# Side-chain swaps in a minibinder against a gamma carbonic anhydrase family protein

The site on this bacterial gamma carbonic anhydrase family protein mixes nonpolar side chains with charged and hydroxyl-bearing ones, spread over strands, loops and a helix. A binder has to cover the greasy surface while accommodating the polar groups beside it.

Target sequence: MYLPYEGKLPKVHETAWIAETAVLIGDVEIDEESSIWYGCVLRGDEMPIRVGKRTNVQDVSILHIEGGKCPCILGDDVSIGHGAIVHGCEVRDGALIAMGAIVLNDVIVGEGAVVGAGALVPEGKEIPPGTLWMGTPAKFVRDLRDDEKERFKKTPQSYSHLKERYRNG

Starting design, a helical minibinder of 77 residues: GLKERFIRIAERKAREILEAFAEGDEQEFHETMFELTEDFTELEEKDPEAAAAVFPLFMAGLRLYKAVLAEILRRRQ

All structures here are predictions, and every effect on binding is computed from them rather than measured. Each round swaps binder residues in the reference, the best design so far, and is compared with it.

## Round 1: T41M

Binder Thr41, on helix 2, only grazes target Met99. With methionine there, predicted affinity increases greatly, and the variant becomes the reference. Met41 rests against target Leu96 and Phe152, so its longer, flexible side chain probably covers nonpolar surface that threonine cannot reach.

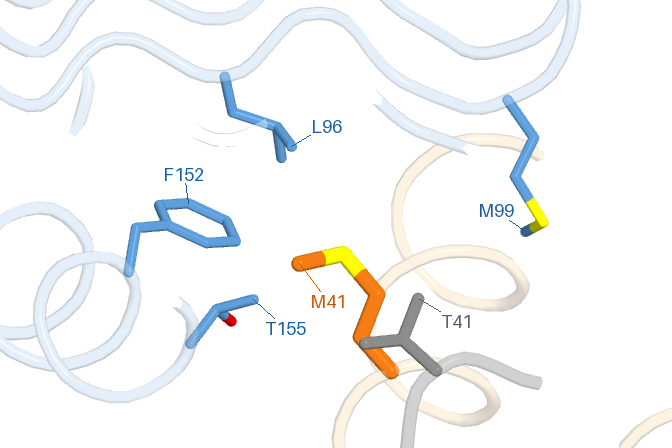
T41M, with the old side chain gray, the new one orange, and target Leu96, Met99, Phe152 and Thr155 blue. Only one of the repeated predictions is pictured each time, with dashes for its possible hydrogen bonds; the text goes by what most predictions agree on, which may be fewer bonds.

## Round 2: H30Y/E45H

Binder His30 lies against target Met134 and Val141, while Glu45 hydrogen-bonds to target Ser158. The pair is predicted to be strongly deleterious and is dropped. Neither new side chain can be placed reliably, so contacts cannot explain the result.

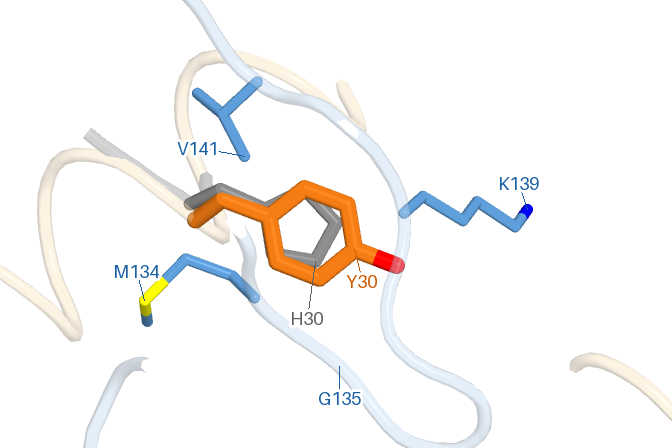
H30Y beside target Met134, Gly135, Lys139 and Val141.

## Round 3: T37W/F58I

Binder Thr37 brushes target Ala98 and Ala117, and Phe58, on helix 3, leans on target Met99. These swaps are computed to be highly unfavorable, and the reference stands. Trp37 meets target Leu96, Ala98, Met99, Ala117 and Phe152, while Ile58 still reaches Met99. The indole may crowd the interface, or the lost phenyl ring may matter.

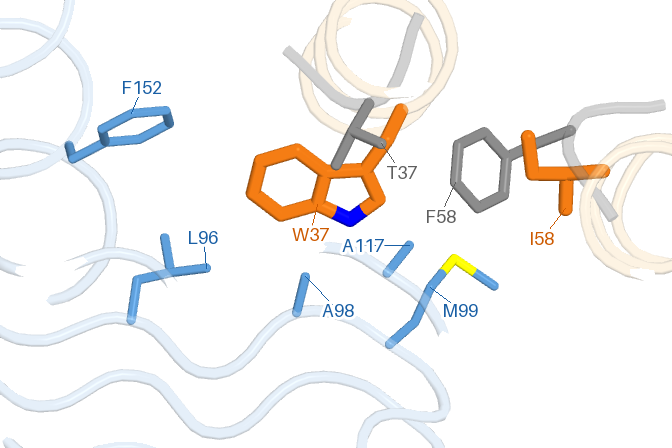
T37W/F58I with target Leu96, Ala98, Met99, Ala117 and Phe152.

## Round 4: Q27Y/F58V

Binder Gln27 skims target Val141 and Arg142; Phe58 covers target Met99. Together the swaps are expected to hurt, and neither is kept. Tyr27 settles against both neighbors and hydrogen-bonds to Arg142, so the loss may come from the smaller Val58, although it still touches Met99.

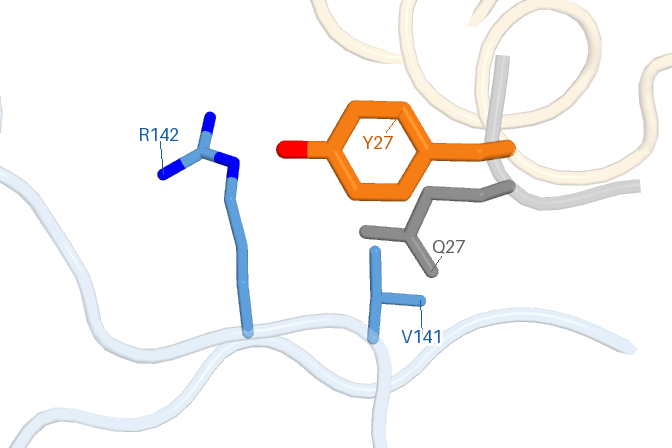
Q27Y next to target Val141 and Arg142.

## Round 5: E44I/Y65E

Binder Glu44 hydrogen-bonds to target His82, and Tyr65 lightly contacts target Ala117, Met134 and Gly135. The combination is predicted to destabilize the complex severely and is set aside. No dependable binding geometry emerges. Removing a hydrogen bond and putting charge near nonpolar surface are both plausible costs.

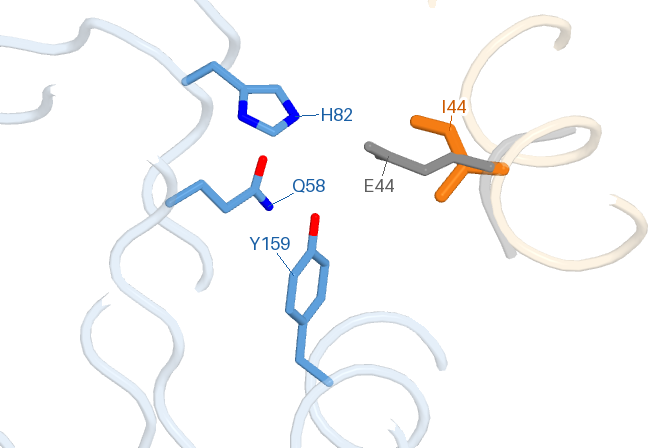
E44I, overlaid on the reference pose, with target Gln58, His82 and Tyr159.

## Round 6: E38A/F40Y

Binder Glu38 forms a salt bridge with target Arg151 and touches Phe152, but also sits near the target's like-charged Glu148. Binder Phe40 contacts target Met99. This pair is predicted to be beneficial and joins the reference.

Ala38 makes only glancing contact, and Tyr40 stays on Met99. Binder Glu45 now pairs with Arg151 and hydrogen-bonds to target Thr155. Relieving repulsion while handing over the salt bridge could explain the gain, though neither swap is isolated.

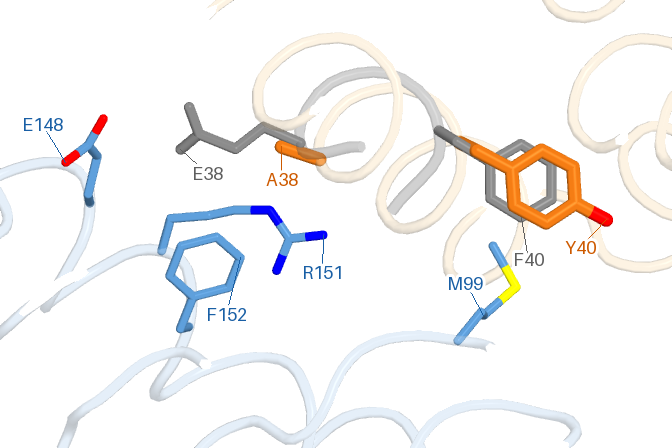
E38A/F40Y with target Met99, Glu148, Arg151 and Phe152.

## Round 7: E45I/F58Y

Binder Glu45 engages target Arg151, Thr155 and Ser158, and Phe58 sits on target Met99. Predicted affinity decreases, leaving the reference unchanged. Tyr58 preserves the Met99 contact, but Ile45 merely rests against Ser158, which suggests that the lost salt bridge and hydrogen bonds matter.

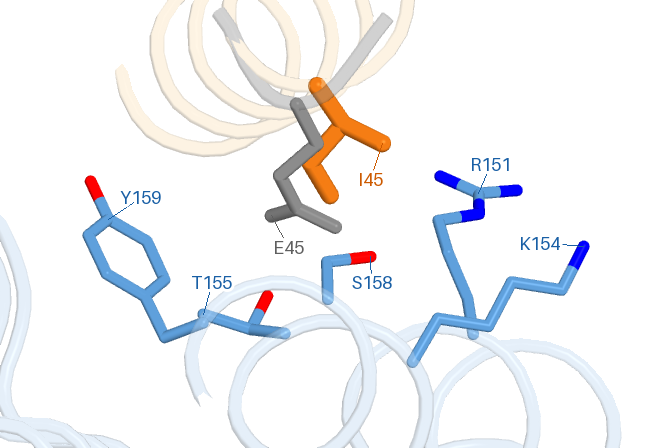
E45I among target Arg151, Lys154, Thr155, Ser158 and Tyr159.

## Round 8: E42R/E45K

Binder Glu42 lies just within reach of target Arg151, the salt-bridge partner of Glu45. Reversing both charges is expected to hurt badly and is not carried forward. Arg42 ends up near Arg151 and Lys45 against target Lys154, so repulsion is the likely cause.

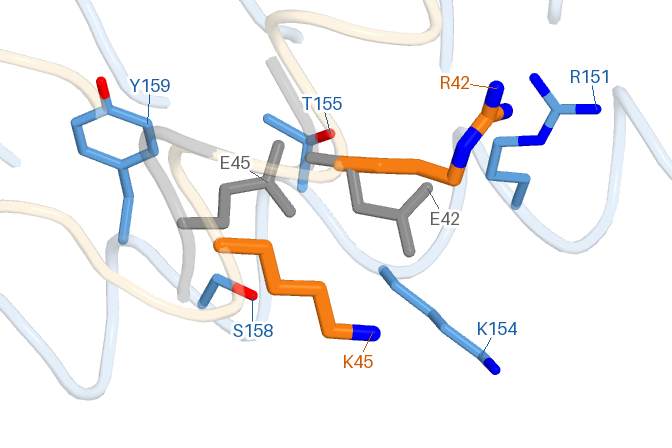
E42R/E45K facing target Arg151, Lys154, Thr155, Ser158 and Tyr159.

## Round 9: M41D/F55V

Binder Met41 nestles among target Leu96, Phe152 and Thr155, while Phe55 grazes target Met99. The variant is computed to be very unfavorable and is discarded. Asp41 scarcely reaches the patch, Val55 has no lasting contact, and binder Glu45 loses its salt bridge. A short carboxylate probably suits this nonpolar spot poorly, though Val55 may contribute.

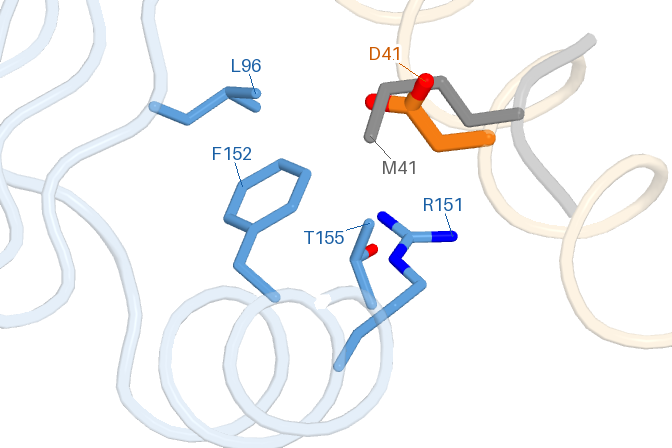
M41D with target Leu96, Arg151, Phe152 and Thr155.

## Round 10: F21L/F55M

Binder Phe21, on helix 1, has no consistent target contact, and Phe55 only brushes target Met99. The swaps are predicted to be neutral, so the reference stays. Met55 lies against target His82 and Met99, but the added contact brings no evident net benefit.

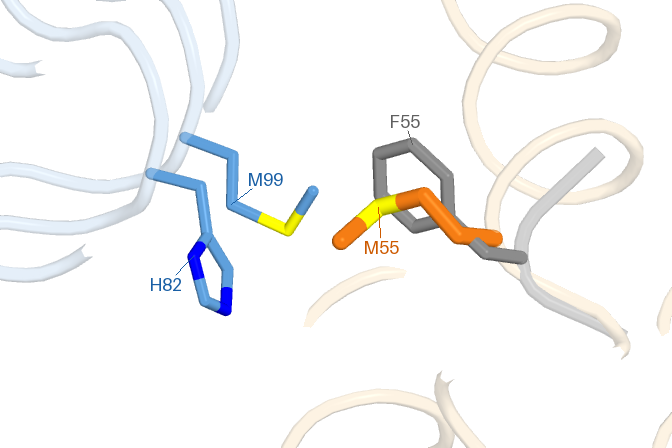
F55M near target His82 and Met99.

## Round 11: F21L/F29N

Neither Phe21 nor Phe29 of the binder steadily touches the target. Replacing both is predicted to stabilize the complex, giving a new reference. Leu21 and Asn29 also stay off the interface, but binder Phe34 gains target Leu144 and binder Tyr65 gains target Met134, while binder Leu69 loses target Gly135. The helices may settle differently; direct contacts offer no explanation, and neither swap can take sole credit.

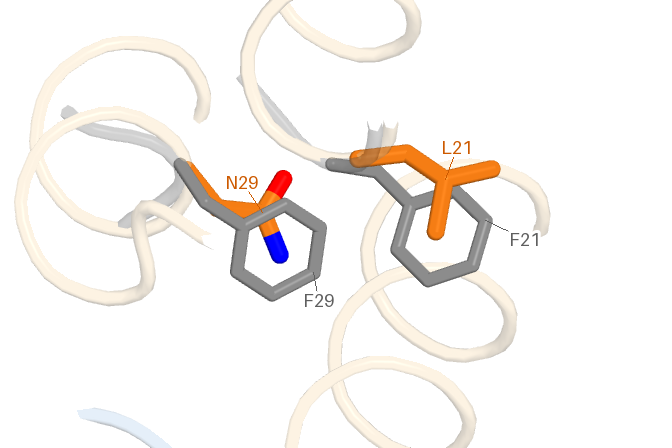
F21L/F29N, with no target residue close enough to draw.

## Round 12: H30Y

Binder His30, against target Met134 and Val141, is now swapped alone. Predicted affinity decreases sharply, and histidine stays. Tyr30 keeps both contacts and adds target Gly135, but binder Tyr65 loses Met134. The larger ring may disturb the fit there, and could have contributed to the round 2 result.

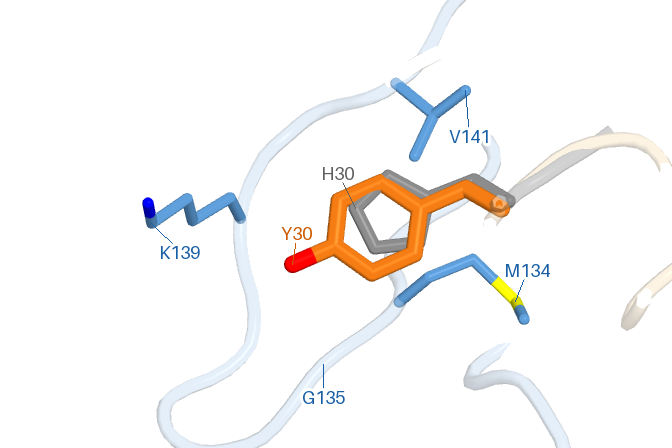
H30Y with target Met134, Gly135, Lys139 and Val141.

## Round 13: A38Q/F55I

Binder Ala38 now rests on target Phe152, and Phe55 skims target Met99. The pair is predicted to be markedly deleterious and is dropped. Gln38 retains Phe152, Ile55 has no steady partner, and binder Phe34 and Tyr65 both lose target Met134. Either swap might shift the helices away from that surface.

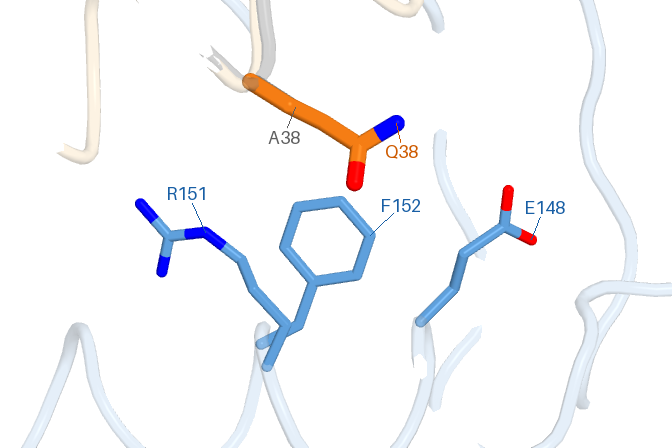
A38Q beside target Glu148, Arg151 and Phe152.

## Round 14: E45H

Binder Glu45 bridges to target Arg151 and hydrogen-bonds to target Thr155 and Ser158. Histidine is computed to be strongly unfavorable and is not adopted. It keeps the Thr155 bond and touches target Tyr159, but loses the Ser158 bond and the salt bridge. Binder Glu35 and Asp39 pair with Arg151 instead, apparently without making up the loss.

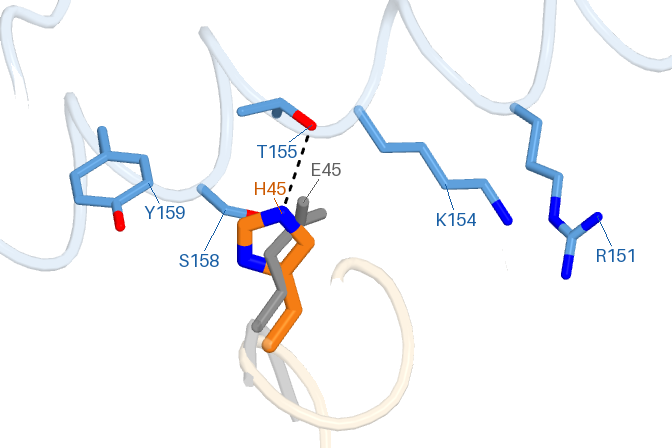
E45H among target Arg151, Lys154, Thr155, Ser158 and Tyr159.

## Round 15: E45I

The same glutamate, with its salt bridge and hydrogen bonds, becomes isoleucine. This swap is expected to hurt, so Glu45 remains. Ile45 touches only target Ser158, as in round 7, supporting the inference that this position needs a carboxylate.

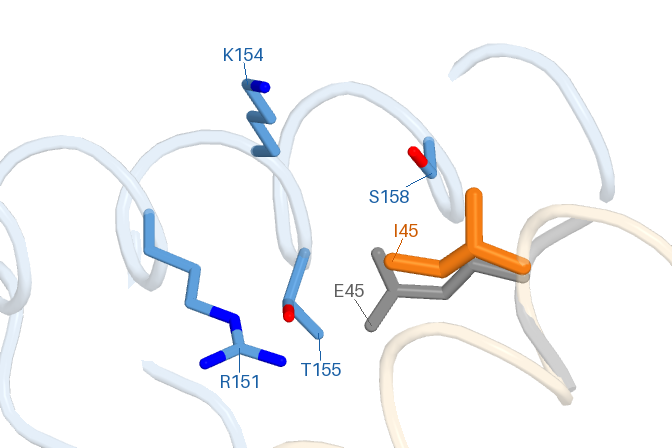
E45I with target Arg151, Lys154, Thr155 and Ser158.

## Round 16: M41Y

Binder Met41 contacts target Leu96, Phe152 and Thr155. Tyrosine is predicted to destabilize the complex, and methionine is retained. Tyr41 hydrogen-bonds to target Gln58, makes a backbone hydrogen bond with target Arg151 and reaches target Met99, but leaves Phe152. Binder Phe34 also loses target Met134, and binder Glu45 its Thr155 bond. The rigid ring probably gains contacts at its neighbors' expense.

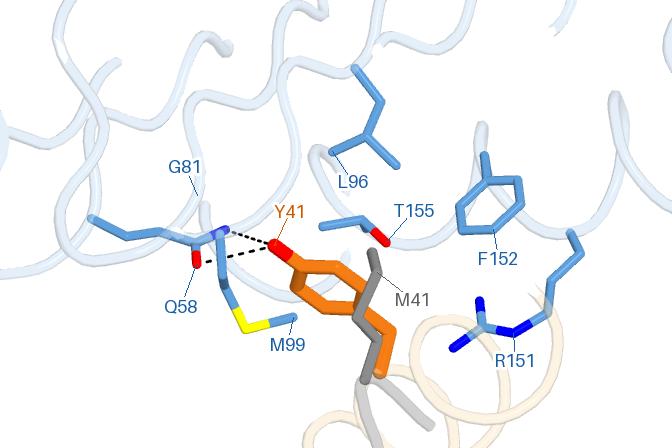
M41Y with target Gln58, Leu96, Met99, Arg151, Phe152 and Thr155.

## F21L/F29N/E38A/F40Y/T41M

The best design is the reference from round 11, with predicted affinity far above that of the start and a confidently modelled interface.

Final sequence: GLKERFIRIAERKAREILEALAEGDEQENHETMFELTADYMELEEKDPEAAAAVFPLFMAGLRLYKAVLAEILRRRQ

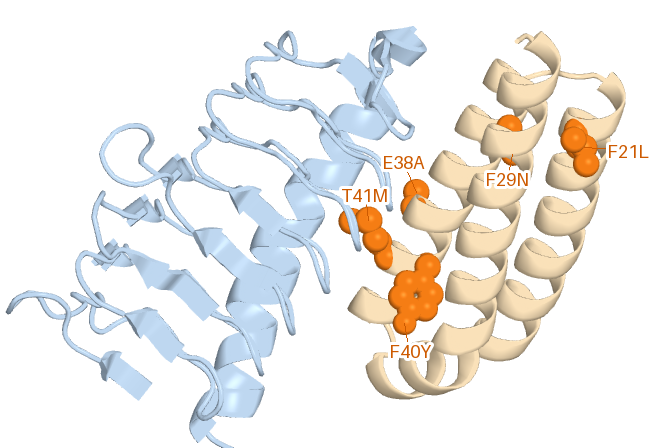
The final complex, with the target pale blue, the binder pale orange, and side chains that differ from the start as orange spheres.

The predictions favor an interface carried mainly by binder helix 2. Position 41 prefers a long, flexible, nonpolar side chain against target Leu96 and Phe152, with methionine ahead of threonine and tyrosine. Position 45 prefers glutamate, serving target Arg151, Thr155 and Ser158 at once. At position 30, histidine suits target Met134 and Val141 better than tyrosine. Binder Phe34 spans the surface from target Met134 to Phe152, though it is never varied.

Paired swaps more tentatively favor a small, uncharged residue at binder position 38, Glu44 toward target His82, and aromatic rings at 40 and 58 over target Met99. They argue against positive charge facing target Arg151 and Lys154, carboxylates at binder positions 41 and 65, and tryptophan at 37. Above all, the predictions disfavor bulk that adds contacts while displacing existing ones.